Side-chain chemistry of a nanobody against the TipAS antibiotic-recognition domain

The site on this TipAS antibiotic-recognition domain-containing protein, from the Terrabacteria group, posed a problem of mixed chemistry. Its helices presented aromatic and aliphatic side chains among polar and charged ones, so a nanobody had to cover oily surface without leaving buried polar groups unpaired. All structures and outcomes here were computed, and none came from an assay.

Target sequence: MEQQIELLTLKKERLESLINFAESIREMEINNMEFTAFDKKKIDNYKKQAKAFWGDTEAFKEFQEKTRNISEVSIINQQLMMIFAAFGKIKSDNYDSKEAQTLVKKLQDFITNHFYHCSNDILLSLGKMYMDDSDFTQNIDGFAGEGTALFVNKAIECYCQ

Starting nanobody: QVQLVESGGGSVQAGGSLRLSCAASGKSFLTYFMGWFRQAPGKEREGVAALRRGDGSTYYADSVKGRFTVSLDNAKNTVYLQMNSLKPEDTALYYCAALVLNLGSSSDDPLYIYWGQGTQVTVSA

Co-folded model of the target and the binder:
Amino acid sequence: MEQQIELLTLKKERLESLINFAESIREMEINNMEFTAFDKKKIDNYKKQAKAFWGDTEAFKEFQEKTRNISEVSIINQQLMMIFAAFGKIKSDNYDSKEAQTLVKKLQDFITNHFYHCSNDILLSLGKMYMDDSDFTQNIDGFAGEGTALFVNKAIECYCQ
Amino acid sequence: QVQLVESGGGSVQAGGSLRLSCAASGKSFLTYFMGWFRQAPGKEREGVAALRRGDGSTYYADSVKGRFTVSLDNAKNTVYLQMNSLKPEDTALYYCAALVLNLGSSSDDPLYIYWGQGTQVTVSA
């Protein structure tokens, strides 16, 4: 009972902090939230693609409701997971293959274009985190197949040599 | 986990200057925004200035525009707040904050905020 109340209280405090931070950033920006790494055109395109794929199904309605209030970051994180799925498709090949190295560059460019300049040092740190941090490993491998996070790290290590 | 350590607070007379520092450690390579918030006694915490790490874009509350400058030293993972032409109404506890992106996590929302302990700024008339 007391532990459950503490966990719910921490979740509430986290959400309030995120809302206050986001509202403060938006208040300080002059139209910038619409021109961030989360290009509004790209988000509108993804919504159009989801409608084309699901039509007017319950899945599309649920998607629309969940994305009305989610940050653009969550949508871009889903696109990142698709890059991991591409790694998973080739993980039985050598991690130094042309295909694997092209995917590493794609990953690096994706992060650079959407978030921050992803130097090779940052990329190496991300690869190690994906392999060593169980939350990231389980999420990547659960989505893209067992052993994908390890493959990604090895491909990154090869790329940054 | 990102740890934030502020420094540089103190007392100054109106019209004076102070420079705050906030050093980030841990998984600081995940930071997306870094910024400064302040809270005066009996008031709600408010945003003061922020910097987006990727392109260096800066954002300021209207009350501090032209007087405060936020900057980042990527090599030291340290964000600064240069405060000039200080006024008594700038008196507050100043917090460093970092918005972190846990890219690839299982979380529904990969955004997390980390806060420093705060550093006091007091501006006397």

Residues are numbered sequentially along each chain, without an antibody numbering scheme. Each candidate was made from, and compared with, the working design, meaning the best one up to that point.

Taken together, L99Y, S105Y and D109E appeared to disfavor binding. In the binder's CDR3, Leu99 had rested on target Phe21, Ser105 had met target Phe136 and Asn139, and the backbone of Asp109 had hydrogen-bonded to target Arg14. Two added rings may have crowded the loop, but no reliable pose emerged to show this.

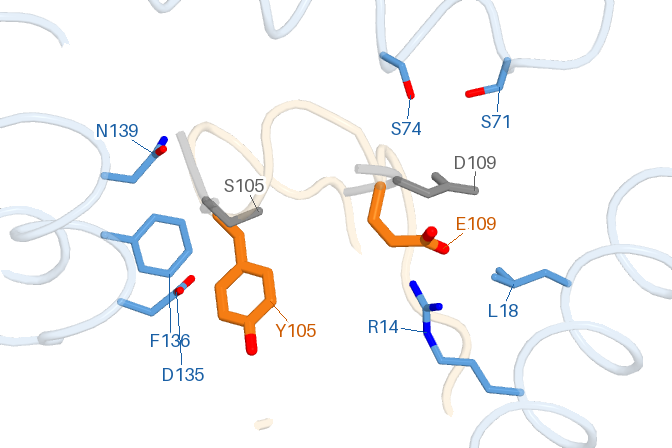
S105Y and D109E laid onto the earlier pose near target Arg14, Phe136 and Asn139, with old side chains gray, new ones orange and target residues blue. In every panel, a dashed line is a polar contact in that particular model; the description keeps to bonds found in a majority of the models.

Predicted binding strength for the F29Y, F33R and G104M candidate was lower than for the working design. Binder Phe29 had lain against target Ile122, Ser125, Leu126 and Met129, Phe33 had grazed target Phe21, and the Gly104 backbone had bonded to target Asn77 and Asn139. The complex could not be modelled with confidence, leaving added polarity and added bulk both plausible causes.

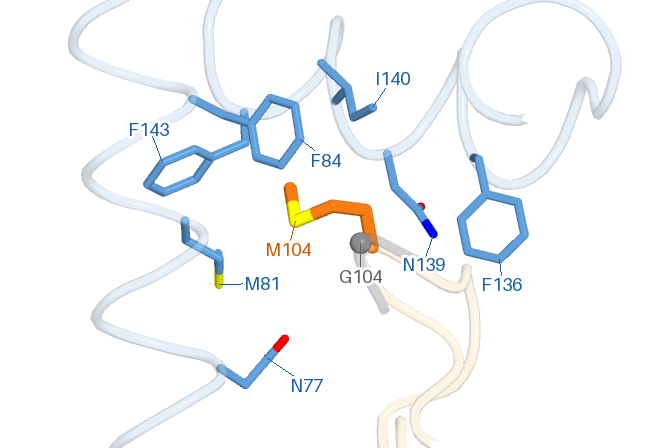
G104M near target Asn77, Met81, Phe84 and Asn139.

With Y112D in CDR3, predicted binding improved, and this candidate became the working design. The tyrosine had only leaned against target Arg14, whereas the aspartate formed a salt bridge with it. A carboxylate complements arginine's positive charge, which probably explained the gain, although binder Tyr32 also picked up a contact with target Ala37.

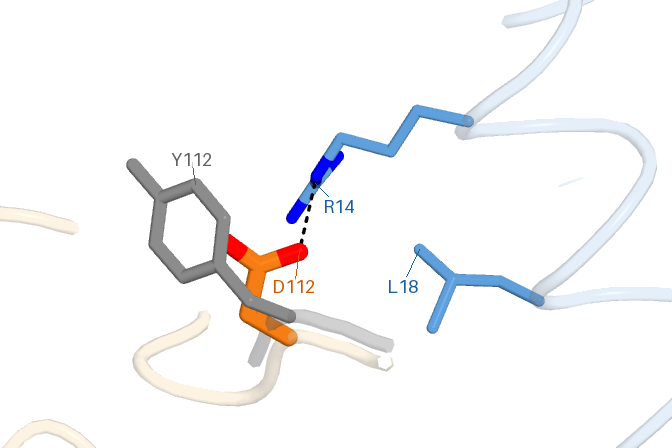
Y112D with target Arg14 and Leu18.

The D108E candidate's affinity probably stayed level with the working design, and the mutation was not kept. Both acids at this CDR3 position bonded to target Ser74 through their backbone, an interaction that an extra side-chain methylene would not be expected to alter.

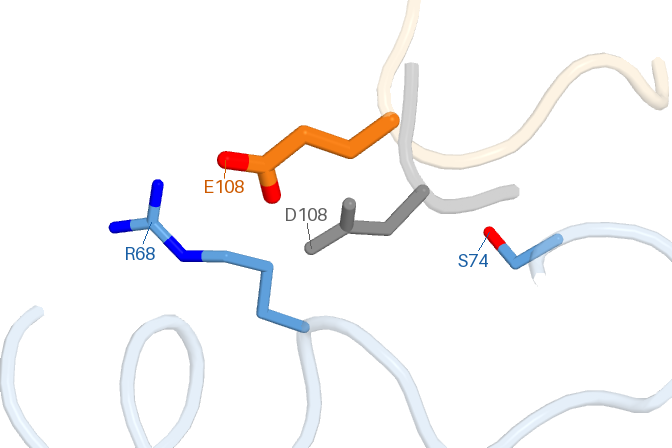
D108E with target Arg68 and Ser74.

L101I in CDR3 was expected to leave affinity intact, and was not adopted. Isoleucine sat against target Phe115 as leucine had, suggesting that either hydrophobic isomer suited the ring. Elsewhere, binder Tyr32 left target Ala37 and binder Asp109 lost a hydrogen bond to target Tyr46, at no apparent cost.

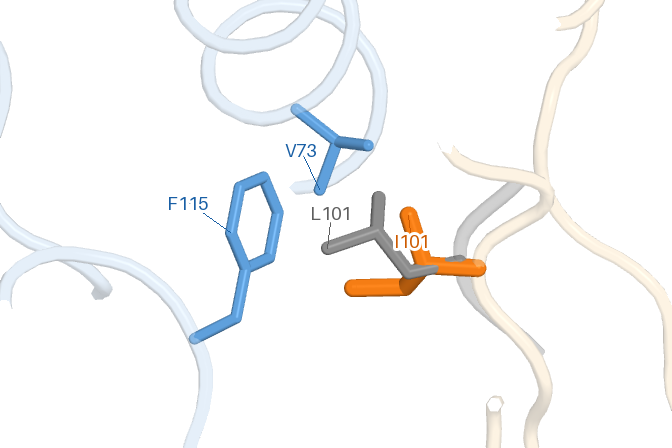
L101I with target Val73 and Phe115.

V100I, G104L and D112N were predicted to leave the binder less able to bind. In CDR3, Val100 had made no stable contact, Gly104 had supplied backbone hydrogen bonds, and Asp112 had paired with target Arg14. Neutral asparagine cannot form that salt bridge, and leucine restricts a backbone more than glycine does. Without a dependable pose, these possible costs could not be separated.

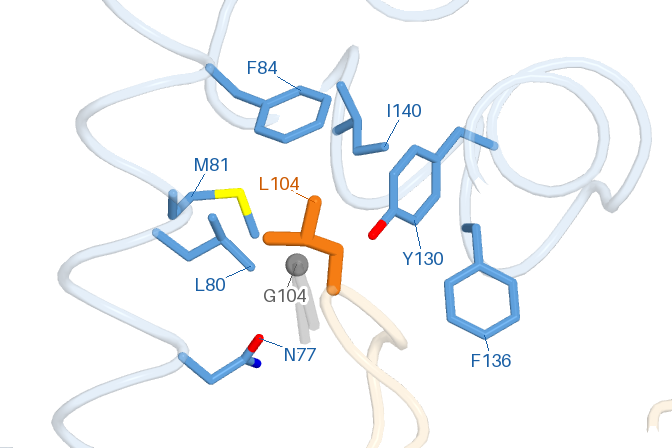
G104L near target Asn77, Leu80, Met81 and Phe136.

As a set, Y32Q, L99G and I113V appeared to disfavor binding strongly. Binder Tyr32 had touched target Ala37 and Phe115, Leu99 had covered target Phe21 and Phe38, and Ile113 had met target Ser17, Leu18 and Phe21. All three mutations removed nonpolar surface, a likely reason why no convincing complex was found.

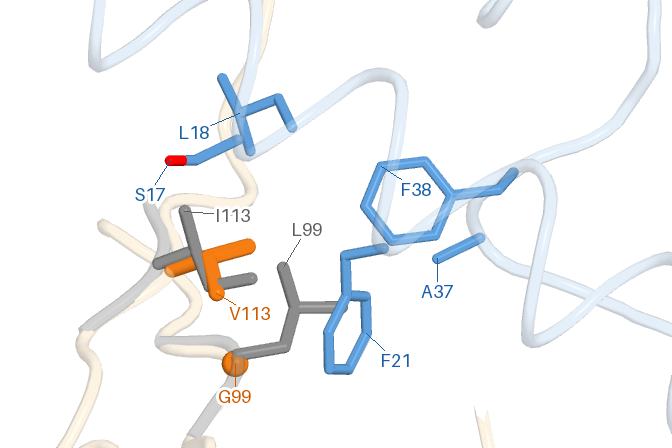
I113V and L99G laid onto the earlier pose near target Leu18, Phe21 and Phe38.

Modelled binding for R53Q, L99M and L103G was far weaker than for the working design. Binder Arg53 had only brushed target Ile122, and Leu99 had lain on two target phenylalanines. Leu103 in CDR3 had reached target Leu80, Ile111, Phe115 and Tyr116, packing that glycine could not replace. That was a plausible cause, though the mutations came together and the pose was unresolved.

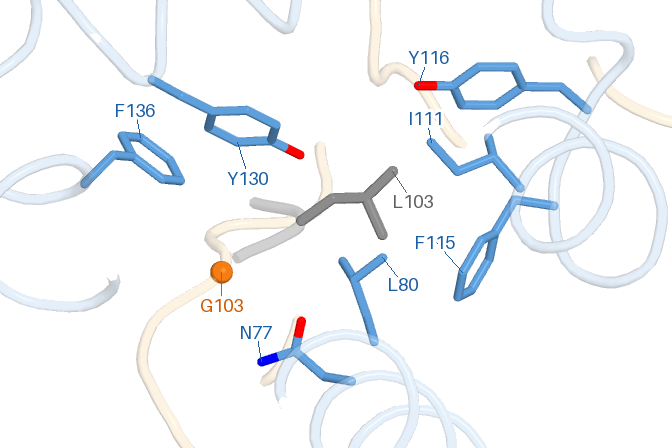
L103G laid onto the earlier pose near target Leu80, Ile111, Phe115 and Tyr116.

With Y32F, F33I and L101T, predicted binding deteriorated. Binder Phe32 kept target Phe115 but not Ala37, Ile33 lost the hold that phenylalanine had on target Phe21, and the smaller, polar Thr101 scarcely reached Phe115. Binder Asn102 and Leu103 each shed a contact too. Thinner cover over the target's aromatic rings may have accounted for the decline.

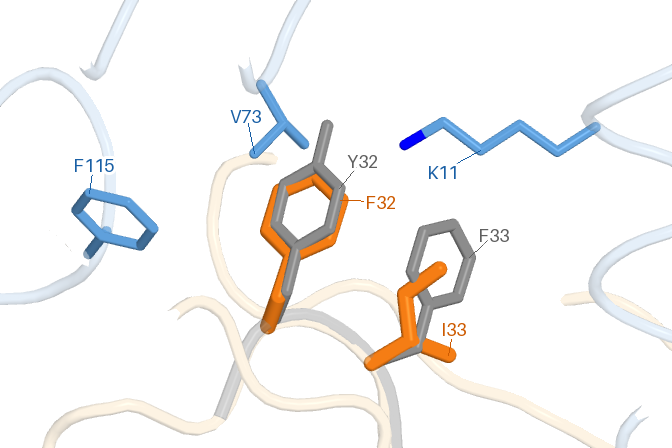
Y32F and F33I near target Val73 and Phe115, with the old binder laid onto the new pose.

The affinity of the R52W, Y59R and G104Y candidate probably sank far below that of the working design. In the binder's CDR2, Arg52 had skimmed target Phe35 and Tyr59 had rested on target Glu29. Arginine might have paired with that glutamate, but no trustworthy pose was obtained. A large ring replacing Gly104 may have disturbed CDR3 where its backbone had bonded to the target.

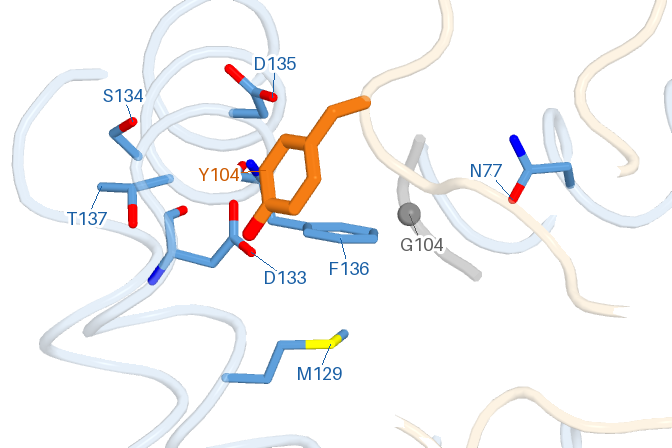
G104Y laid onto the earlier pose near target Asn77, Met129 and Phe136.

Y32F, L103M and S106L were expected to lower affinity sharply. Binder Tyr32 had contacted target Phe115, Leu103 had occupied the hydrophobic patch around target Leu80, and Ser106 had adjoined target Asn139. Flexible methionine may have fitted the patch less well, or leucine may have suited the polar neighbor poorly; the binder could not be placed well enough to tell.

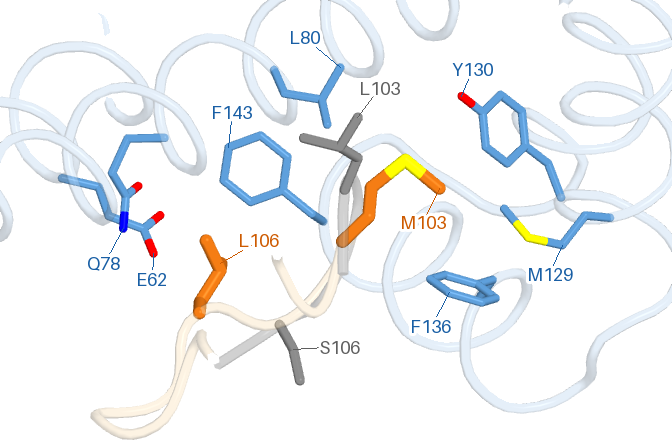
L103M and S106L near target Leu80, Tyr130 and Phe136.

R52K was thought to leave the binder just as able to bind, and was not carried forward. Arginine at this CDR2 position had hardly touched target Phe35, while lysine formed a salt bridge with target Glu34. However, binder Asp62 came close to the like-charged target Glu29, which may have cancelled the benefit.

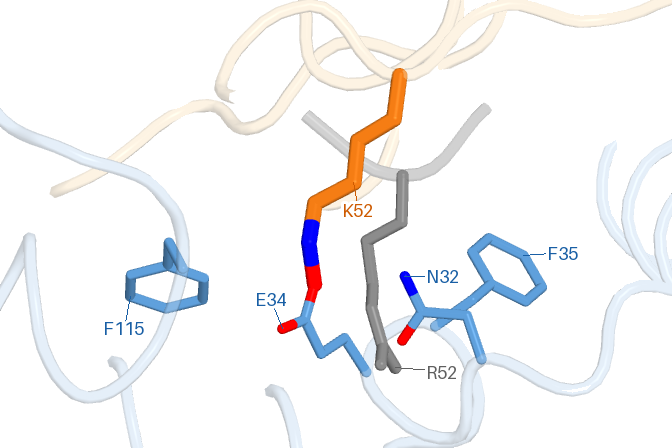
R52K with target Asn32, Glu34 and Phe35.

Taken on its own, S106V appeared to disfavor binding. Valine lay against target Asn139 as serine had, and the two contacts lost elsewhere were those that L101I had lost harmlessly. The contacts therefore did not explain the result, although a branched, nonpolar residue may have suited this part of CDR3 less well.

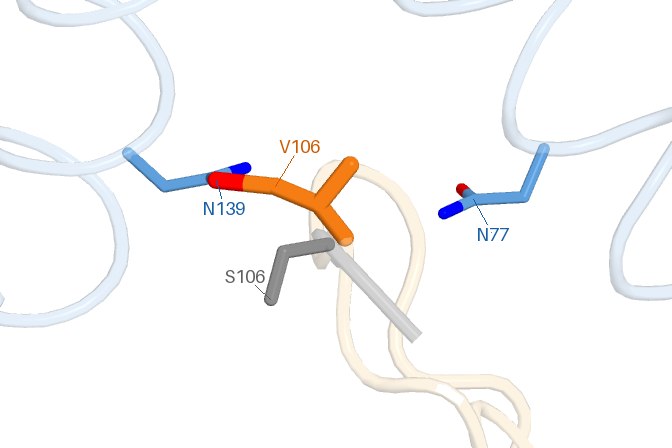
S106V with target Asn77 and Asn139.

Predicted binding strength for Y32F, R53T and G54L was far higher than for the working design, and all three were carried forward. In CDR2, where arginine and glycine had made only glancing contact, Thr53 hydrogen-bonded to the backbone of target Phe115. Leu54 covered target His114 and Phe115 and added a backbone-to-backbone bond with the latter.

In the binder's CDR1, Phe32 now met target Val73, Ile76 and Phe115, while Leu30 moved from target Met129 to Ile111, Phe115 and Leu126. Enclosing Phe115 with nonpolar groups while pairing its backbone probably drove the gain. No mutation could be credited alone, and Y32F had also appeared in two candidates that fared worse.

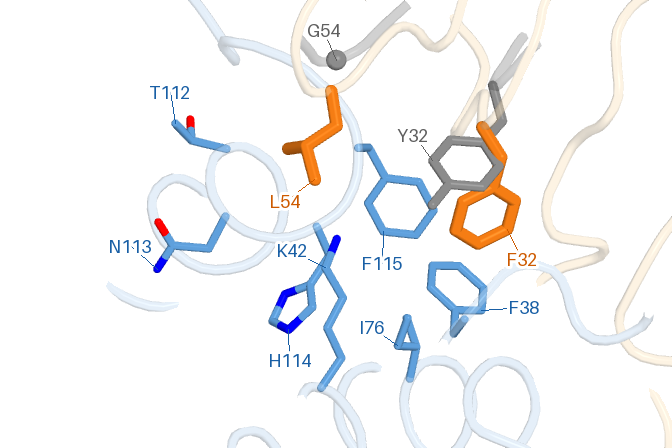
Y32F and G54L near target Ile76, His114 and Phe115.

With F29V, L30T and F32I in CDR1, computed binding deteriorated greatly, and the binder took a different pose. Val29 still touched target Met129 but lacked the backbone bond that Phe29 had made to target Tyr116. Thr30 and Ile32 both left target Phe115, the former for Met129 and the latter for Phe63 and Tyr116. These smaller, beta-branched residues seemed unable to maintain the earlier cluster.

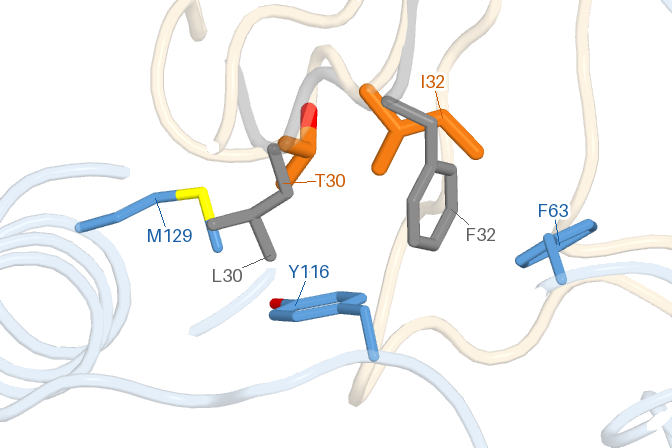
L30T and F32I near target Phe63, Tyr116 and Met129, with the old binder laid onto the new pose.

The K27Y, F29M and L54W candidate's affinity probably fell well below that of the working design. Binder Lys27 and Phe29 had both lain on target Met129, and Leu54 had fitted against target His114 and Phe115. Tryptophan may have been too large there, but no credible pose was available to distinguish this from the CDR1 changes.

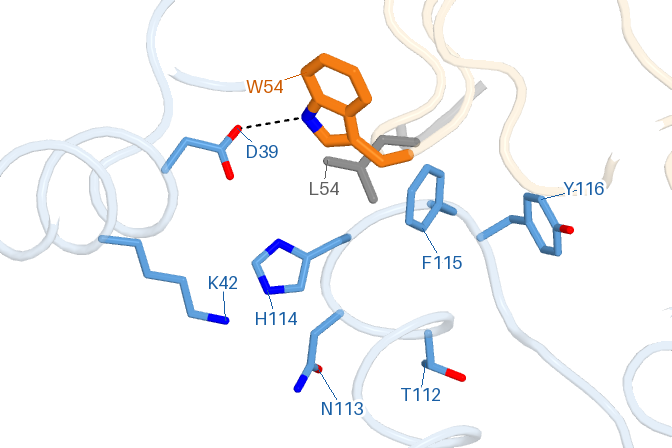
L54W near target Lys42, His114 and Phe115.

L103R was expected to reduce affinity severely, and gave no well-defined complex. By then binder Leu103 sat among target Leu80, Met81, Phe84, Tyr130, Phe136 and Ile140. That pocket offered no acidic partner, so burying a long, charged side chain was probably costly. As a single mutation, this was the most direct evidence for the position's importance.

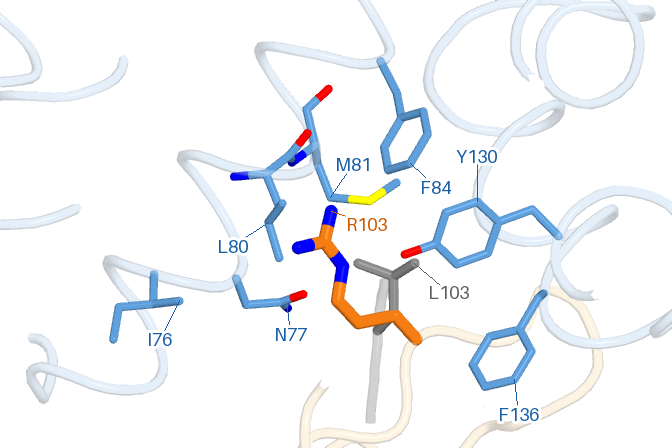
L103R laid onto the earlier pose near target Leu80, Met81, Phe84 and Phe136.

Y59H, G104T and I113F were predicted to leave the binder less able to bind, and the pose shifted. Binder His59 kept tyrosine's contacts with target Met28 and Glu29 and added hydrogen bonds to their backbone. However, Thr104 lacked glycine's bond to target Asn77, and Phe113 retained target Phe21 but lost Leu18. The CDR3 losses may have outweighed the new bonds.

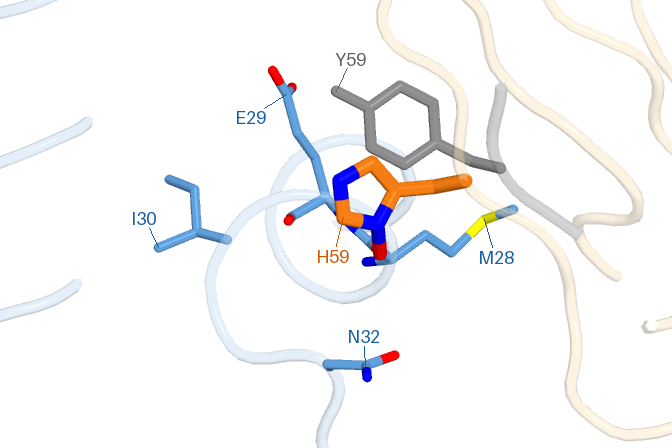
Y59H with target Met28, Glu29 and Asn32.

The best design overall carried Y32F, R53T, G54L and Y112D. It was predicted to bind far better than the starting nanobody, with moderate confidence in the modelled interface.

Final nanobody: QVQLVESGGGSVQAGGSLRLSCAASGKSFLTFFMGWFRQAPGKEREGVAALRTLDGSTYYADSVKGRFTVSLDNAKNTVYLQMNSLKPEDTALYYCAALVLNLGSSSDDPLDIYWGQGTQVTVSA

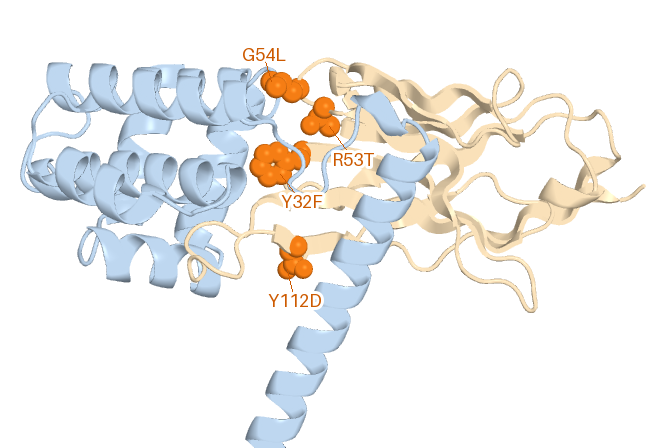
The final complex, with the target pale blue, the binder pale orange and side chains that differ from the start as orange spheres.

The predictions favored hydrophobic anchors supported by well-placed polar partners. The pocket around target Leu80 and Phe136 preferred leucine at binder position 103, and target Arg14 favored aspartate at 112. Target Phe115 was best served by binder Leu30, Phe32, Leu54 and a leucine or isoleucine at 101, with Thr53 bonding to its backbone. Binder Phe33, Leu99 and Ile113 covered target Phe21, and Phe29 met target Tyr116 and Met129, although these were only varied in combination.

The predictions argued against a positive charge at binder position 103, valine at 106, and trimming several hydrophobic anchors at once. Glycine looked safest at 104, since every replacement there belonged to a candidate with weaker predicted binding, though none was tested alone. Conservative swaps at 52, 101 and 108 were tolerated but offered no predicted gain.